# Editing an antibody Fv against a Phaeodactylibacter RelE/ParE toxin

The target is a type II toxin-antitoxin system RelE/ParE family toxin from Phaeodactylibacter.

Target sequence: MVKKYKVRITPKARQDLSQIVQYLRRSESNTVATNVKRGIMEAIGRLETYPESHEAFKEISTEQVVFRRMLKWEYKIVYTVDKEELVVLVVKIYHSHQRQEEIIDELKS

Starting Fv, numbered sequentially along each chain: VH: QVQLQQPGSELVRPGASVKLSCKASGYTFTDSYVHWVKQRPGQGLEWIGNIFPGSDDINYNEKFKRKATLTVDTSSNTAYMELSSLTSEDSAVYFCTVRSFRYWGQGTSVTVSS VL: DVVMTQTPLSLPVSLGDQASISCRSSQSHQLFNILGYVHWYLQKPGQSPKLLIYKVSNRASGVPDRFSGSGSGTDFTLKISRVEAEDLGVYFCSQTLFTPVTFGGGTKLEIK

Structure prediction before any mutation:
């Protein structure tokens, strides 16, 4: 029995993606930026099934709310799963080169 | 038409145990936490803990961890809470609630009396 | 434990008035802002609580639009734009981000 989740993205995570796309346009090309955006959005969309299969992000999780982290290429996508409402909420998207402590501090501040 | 059926009352003696039931219908029992909430007369609400049927996901308020034991029987769609070593402080109404606190049983009034 | 402090404890109103109830959490946490795991309930005498607002501002099914919720950080508010007789009772807030789940102490909405 496969549960299907509604996948939503917070305004902050949408801003994160926009910043990634803008950076890639400047540093690579419009084509690269478009392909990366599409790939990240497709990976996020796949969270509609089996969203609890990815690594728990224990540093920001609580006993009531588990955050998880998915990797797409060099990008990490942080989300939480509400298994009662069948909602996945994407809260942060960042490049793996960013320091993990900075991401944790931002999400916990 | 989610329904949670709880017995209306239980009269028990100090030092004994009681096992309260919460029979669920109108939704898929294994899709939702069952929460248990205590309310003493004229007082607020205290969360005891929850259990996700069909998994090992059980969480307790530390205050109740040595008082309450949560179980489920998925074949009968029934959640249970056992309260042990009863004292007068355990006299209260005990609710079960599901679907992120959307649906509540009518509560079981537990009276601990000699 | 996260303490949810409600004010006022009692709120006398006339029918048709606007009412405003406050709930303050003892912890400030960015995840409250992101997730909004603060909720509101009404309990009438002899009844079980009924969910009104979930995740700060979302009305539960069947809840009239005269009920609204708002807030962020540590401060959350429930508003009733025009109080009706069926709105009288005790209101509770809760938080479900941290274990244990905790409820506010209640606000009794009553007729002057």
């Amino acid at each position: 029995m496969v549960k299907k989740y509604k996948v939503r993205i917070t305004p902050k995570a949408r801003q994160d993606l926009s910043q990634i796309v803008q950076y890639l346009r400047r540093s690579e090309s419009n084509t690269v930026a478009t392909n990366v955006k599409r790939g990240i959005m497709e990976a996020i969309g796949r969270l509609e099934t089996y969203p609890e299969s990815h690594e728990a992000f224990k540093e920001i999780s609580t006993e009531q709310v588990v955050f998880r982290r998915m990797l797409k290429w060099e990008y990490k996508i942080v989300y939480t799963v509400d298994k009662e409402e069948l909602v996945v909420l994407v809260v942060k998207i960042y490049h793996s080169h960013q320091r993990q402590e900075e991401i944790i501090d931002e999400l916990k501040s | 038409q989610v329904q949670l059926q709880q017995p209306g009352s239980e009269l028990v003696r100090p030092g004994a145990s009681v096992k309260l039931s919460c029979k669920a219908s109108g939704y898929t029992f294994t899709d939702s936490y069952v929460h248990w909430v205590k309310q003493r007369p004229g007082q607020g609400l205290e969360w005891i803990g929850n259990i996700f049927p069909g998994s090992d996901d059980i969480n307790y308020n530390e205050k109740f961890k040595r008082k309450a034991t949560l179980t489920v029987d998925t074949s009968s769609n029934t959640a249970y809470m056992e309260l042990s070593s009863l004292t007068s402080e355990d006299s209260a109404v005990y609710f079960c609630t599901v679907r992120s606190f959307r649906y509540w049983g009518q509560g079981t009034s537990v009276t601990v009396s000699s | 434990d996260v303490v949810m402090t409600q004010t006022p404890l009692s709120l006398p109103v006339s029918l048709g008035d606007q009412a405003s109830i406050s709930c303050r959490s003892s912890q400030s946490h960015q995840l409250f802002n992101i997730l909004g795991y603060v909720h509101w309930y009404l309990q009438k005498p002899g009844q079980s609580p009924k969910l009104l607002i979930y995740k700060v501002s979302n009305r539960a099914s069947g809840v009239p639009d005269r009920f609204s919720g708002s807030g962020s950080g540590t401060d959350f508010t429930l508003k009733i734009s025009r109080v009706e007789a069926e709105d009288l009772g005790v209101y509770f807030c809760s938080q479900t981000l941290f274990t244990p789940v905790t409820f506010g102490g209640g606000t009794k909405l009553e007729i002057k």

All structures here are modelled, so read every effect on binding as a prediction, not a measurement.

## Heavy F52L + light F98P

For this binder, heavy F52L + light F98P is predicted to hinder binding. In the starting design, our reference, heavy F52 rests against target K83 and light F98 against target T62. The mutant has no reliable pose, so neither substitution can be singled out. Both are dropped.

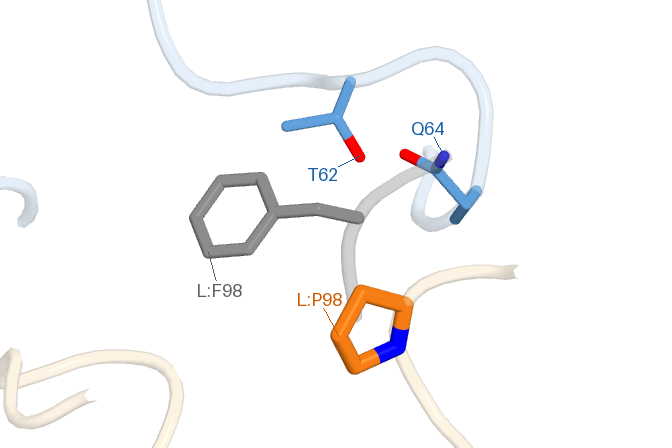
Light F98P near target T62 and Q64, with the old side chain gray, the new one orange and target residues blue. Here and below, any dashes link polar atoms that lie close in one sampled model; the description keeps to bonds found in a majority of the models.

## Light L97I

Flagging light L97I: probably tighter than the reference in the model. Both residues hydrogen-bond to target T62 through the backbone, but isoleucine loses leucine's contact with target V65. The contacts don't explain the gain. This mutant becomes the reference.

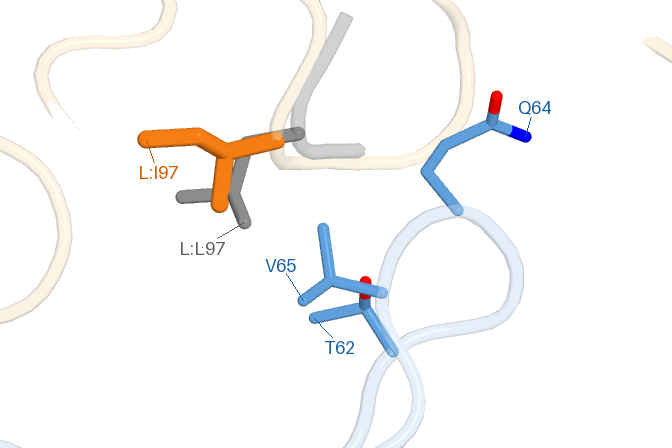
Light L97I beside target T62, Q64 and V65.

## Light T99P

Light T99P greatly weakens predicted binding. The threonine in CDR-L3 touches target E63 and hydrogen-bonds to target Q64, whereas the mutant cannot be placed confidently. Proline lacks both a hydroxyl and a backbone NH, which likely suits this polar loop poorly. Threonine stays.

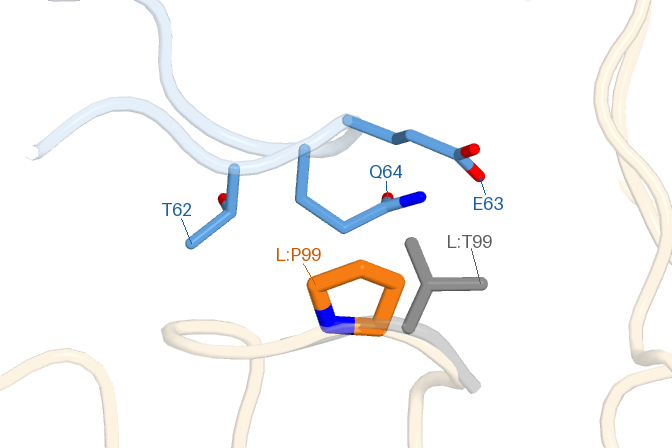
Light T99P, overlaid on the reference pose, with target T62, E63 and Q64.

## Heavy S100K + light I34L

Here, heavy S100K + light I34L is computed to be roughly binding-neutral. Heavy 100 trades a hydrogen bond to target E84 for a salt bridge to D82 and packing along E84 and E85. Light 34 touches target V91 either way. Light K55 loses its own bridge to target D82, so one lysine may simply replace another. The reference is unchanged.

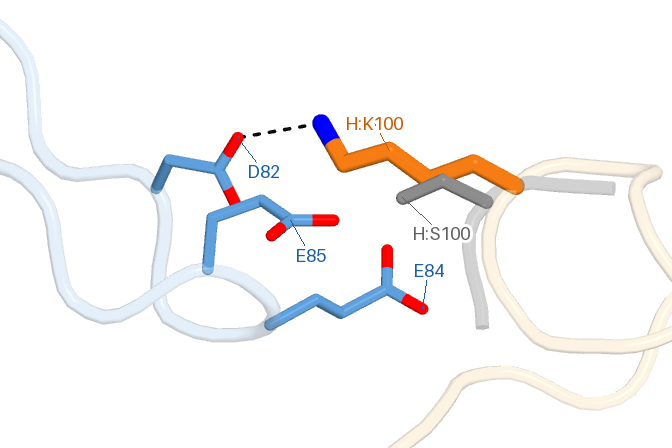
Heavy S100K among target D82, E84 and E85.

## Heavy S100P + light L31E + light L35I

Expect this triple mutant to be much looser than the reference. Originally, heavy S100 hydrogen-bonds to target E84, both light-chain leucines touch target F67, and light L35 also meets target V65. No dependable pose remains. A carboxylate against that hydrophobic patch could be costly, as could proline in CDR-H3, but the effects aren't separable. None is kept.

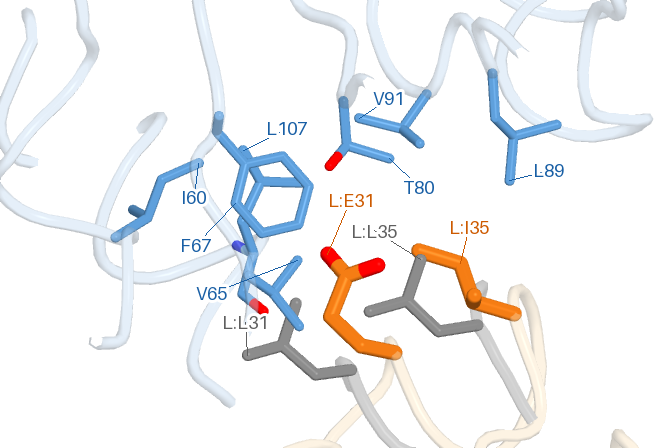
Light L31E + L35I, overlaid on the reference pose, near target I60, V65, F67 and L107.

## Heavy D31S

Heavy D31S weakens modelled binding. The aspartate forms a salt bridge with target K3, which neutral serine cannot do. Losing that charge pair is the likely cause, though the mutant's placement is uncertain. Aspartate stays.

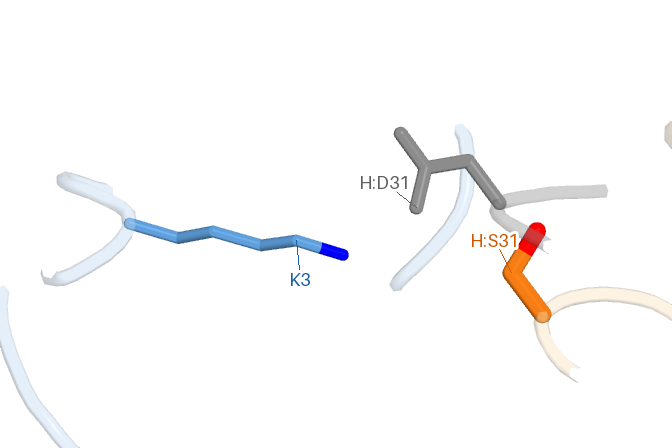
Heavy D31S next to target K3.

## Heavy R102D + light T99H

For this Fv, heavy R102D + light T99H is predicted to hinder binding badly. Heavy R102 pairs with target E85, and light T99 engages target E63 and Q64. The mutant finds no convincing pose. Aspartate may repel the glutamate, and histidine may crowd the loop. Both edits are discarded.

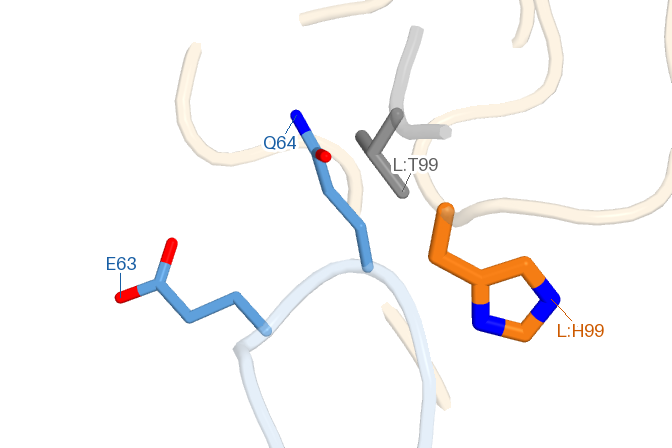
Light T99H beside target E63 and Q64.

## Heavy R99Y + heavy R102K

Flagging heavy R99Y + R102K: modelled as far looser than the reference. Heavy R99 only grazes target E84, while heavy R102 supplies the bridge to target E85. Although lysine keeps that charge, the pose becomes unreliable. Arginine's shape, or the loop's total positive charge, may matter. Both arginines stay.

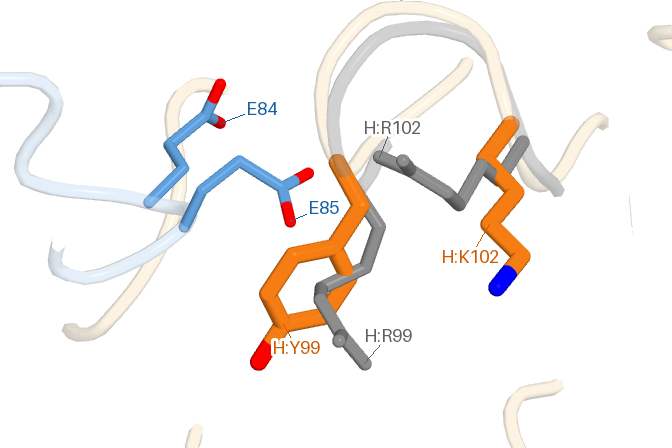
Heavy R99Y + R102K, overlaid on the reference pose, with target E84 and E85.

## Light H29N + light T99S

Light H29N + T99S greatly strengthens predicted binding. Asparagine settles against target K108 and S109, which histidine only brushed. Serine keeps threonine's contacts and adds a hydrogen bond to target E63.

Light Q30 and L31 also gain backbone-to-backbone hydrogen bonds with target L107, and light L31 reaches target I60. The light K55 bridge to target D82 and the light F98 contact with target T62 disappear. Smaller side chains may let the light chain seat closer, though neither edit can take sole credit. This is the new reference.

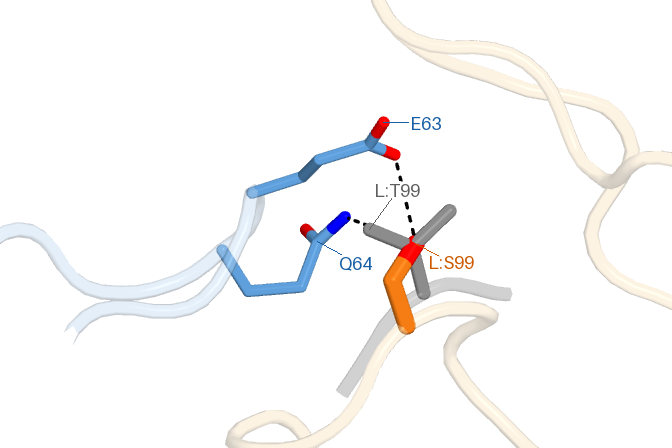
Light T99S beside target E63 and Q64.

## Heavy F52W + light N29F + light S99N

In the model, these three edits hinder binding. Heavy W52 keeps target K83 and adds E84, but light F29 lets go of target K108 and S109. Light N99 holds target E63 while losing the hydrogen bond to Q64. Light Q30 also loses its backbone bond to target L107. The light K55 and F98 contacts return, apparently without compensating. The reference stands.

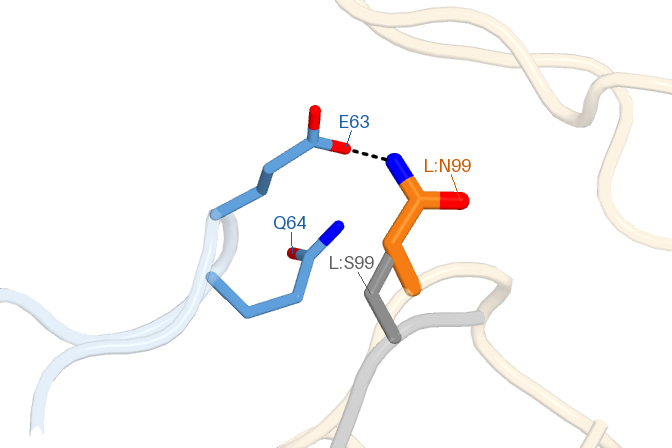
Light S99N beside target E63 and Q64.

## Light I34R + light L35M

Expect light I34R + L35M to bind far more loosely than the reference. Isoleucine sits against target T10 and V91, where arginine finds no stable partner. Methionine keeps target F67 but loses V65, and the light Q30 backbone bond to target L107 goes too. A long, charged side chain plausibly fits this largely nonpolar surface poorly. Neither edit survives.

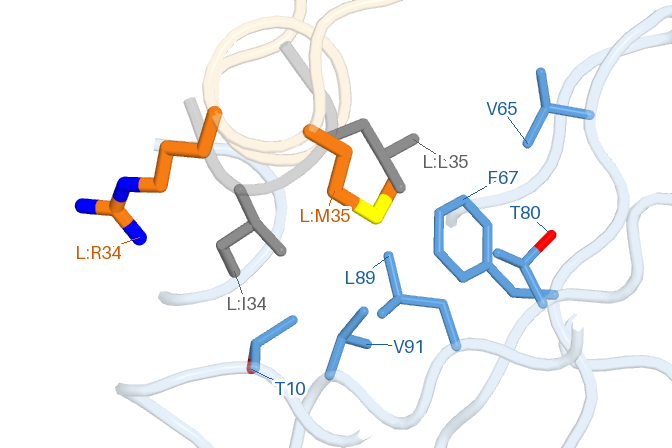
Light I34R + L35M near target T10, V65, F67 and V91.

## Light I97R

Light I97R sharply weakens computed binding. Isoleucine makes a backbone hydrogen bond to target T62, which arginine could in principle keep, yet no trustworthy pose emerges. The likely problem is a charge near hydrophobic target V65 and L107. The edit is dropped.

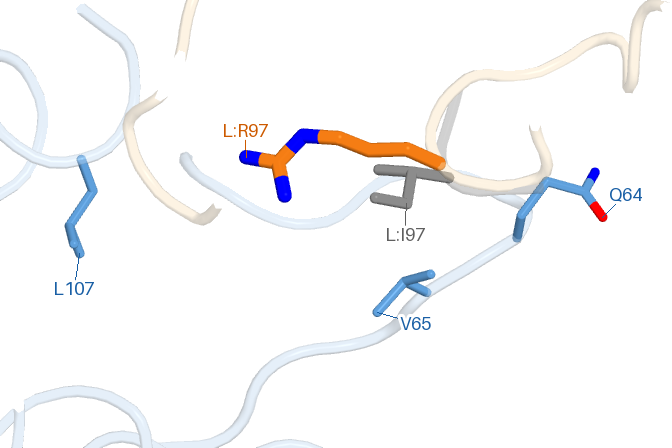
Light I97R, overlaid on the reference pose, with target Q64, V65 and L107.

## Light T96G + light S99I

For this binder, light T96G + S99I is expected to hinder binding severely. Light T96 only skims target Q64 and V65, while light S99 hydrogen-bonds to target E63 and Q64. The mutant's pose is unresolved. Isoleucine has no hydroxyl to offer, and glycine may loosen CDR-L3. Neither is kept.

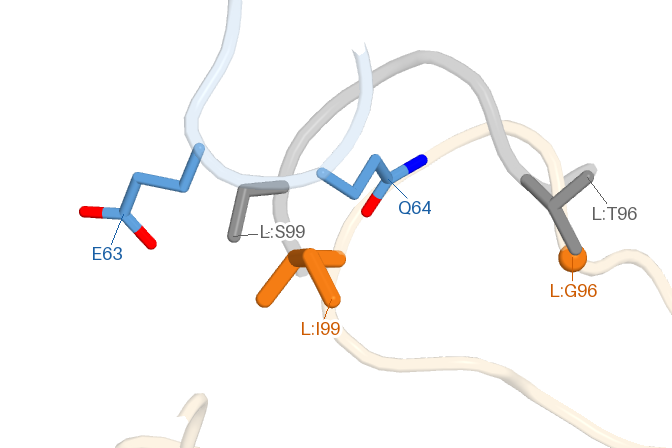
Light T96G + S99I near target E63 and Q64.

## Heavy S100K

Flagging heavy S100K alone: predicted to be tighter than the reference. Again, serine's hydrogen bond to target E84 gives way to a salt bridge with D82 and packing along E84 and E85.

Why was it neutral earlier? Light K55 has since left target D82, so the new bridge may now be a net gain. Alternatively, light I34L may have masked the benefit. This mutant becomes the reference.

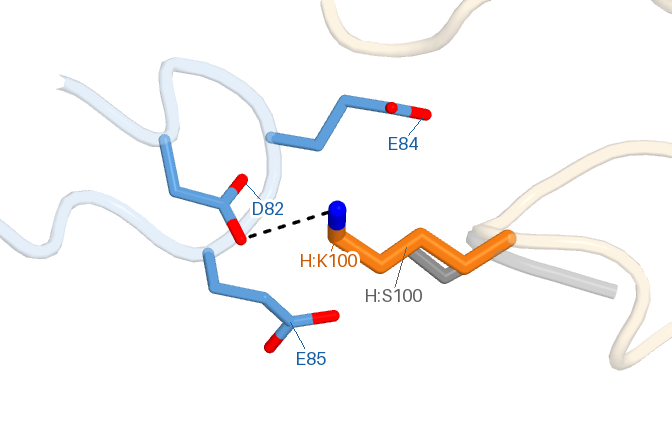
Heavy S100K with target D82, E84 and E85.

## Heavy F52Y + light F32L + light I97F

Together, these edits strengthen modelled binding. Heavy 52 still lies against target K83, and light 32 has no consistent contact before or after. Light F97 keeps the backbone bond to target T62 and adds packing against T62, V65 and F67. Light S99 gains packing with target Q64, while light L35 loses target V65. The ring filling a hydrophobic patch is a tempting explanation, but it isn't tested alone. All three enter the reference.

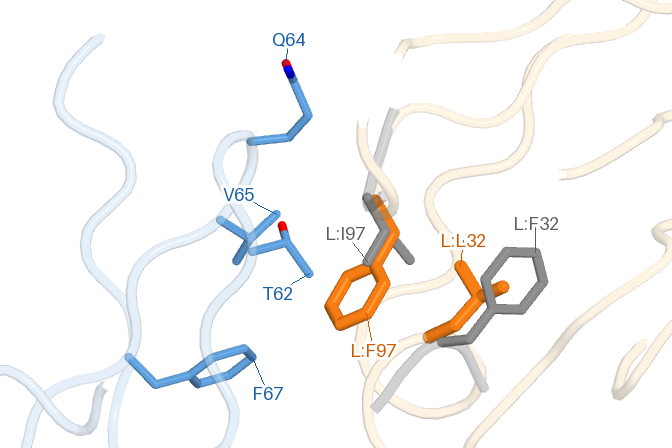
Light I97F + F32L with target T62, Q64, V65 and F67.

## Light N29K + light L31I + light I34L

Here, the combination is predicted to hinder binding heavily. Light 29 goes from packing against target K108 to merely brushing it, perhaps through charge repulsion. Light 31 loses target I60, F67 and L107, and light 34 loses target T10 and V91. The backbone bonds from light 30 and 31 to target L107 vanish too. Even leucine and isoleucine may not be interchangeable in this loop. The reference stays.

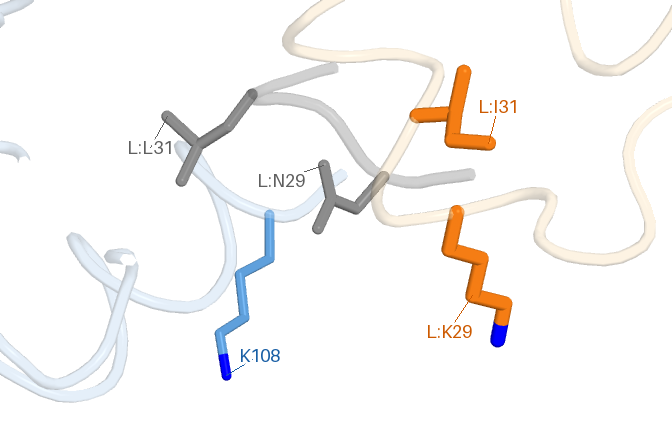
Light N29K + L31I near target K108, with the reference binder overlaid on the new pose.

## Light T96Y

Expect light T96Y to be looser than the reference. Tyrosine turns a glancing contact with target Q64 into real packing, and light L35 regains target V65. However, heavy K100 swaps its packing along target E84 and E85 for a bridge to E84, and heavy R102 loses its bridge to target E85. The extra bulk seems to disturb CDR-H3, and the edit is dropped.

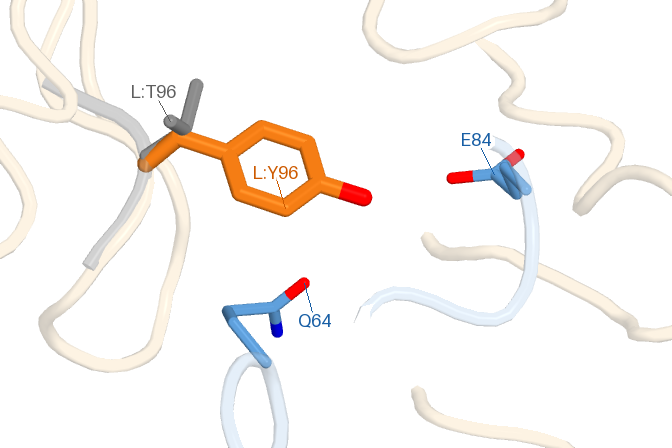
Light T96Y with target Q64 and E84.

## What this target wants from a binder

The best design carries heavy F52Y + S100K and light H29N + F32L + L97F + T99S. It has a confidently modelled interface and is predicted to bind far better than the start.

Final Fv: VH: QVQLQQPGSELVRPGASVKLSCKASGYTFTDSYVHWVKQRPGQGLEWIGNIYPGSDDINYNEKFKRKATLTVDTSSNTAYMELSSLTSEDSAVYFCTVRKFRYWGQGTSVTVSS VL: DVVMTQTPLSLPVSLGDQASISCRSSQSNQLLNILGYVHWYLQKPGQSPKLLIYKVSNRASGVPDRFSGSGSGTDFTLKISRVEAEDLGVYFCSQTFFSPVTFGGGTKLEIK

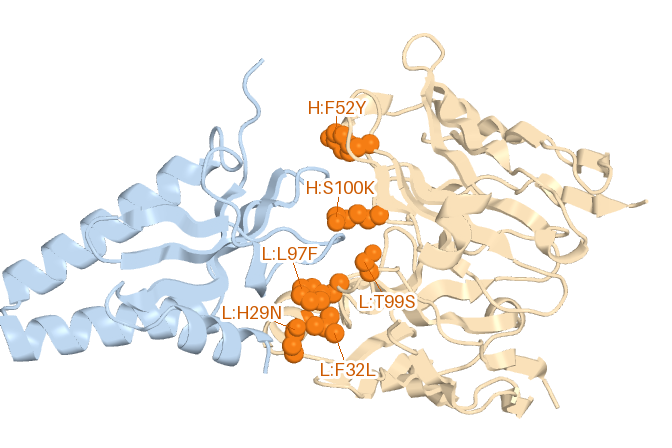
The final complex, with the target pale blue, the binder pale orange and side chains that differ from the start as orange spheres.

On the heavy chain, the predictions favor complementary charges: K100 and R102 for target D82 and E85, and D31 and D57 for target K3 and K83. Aromatics at heavy 33 and 52 lie against target K83, while heavy S32 and Y33 hydrogen-bond to target E84.

On the light chain, they favor hydrophobic L31, I34, L35, Y37 and F97 over target I60, V65, F67 and V91. Compact polar residues appear to suit light 29, beside target K108, and light 99, beside target E63 and Q64. The backbone pairing of light 30 and 31 with target L107 looks worth preserving.

The models argue against removing the charge at heavy 31, or placing tyrosine at light 96, arginine at light 97 or proline at light 99. Combined edits also suggest, less directly, avoiding charges at light 31 and 34, bulk at light 29 and 99, and replacement of the CDR-H3 arginines.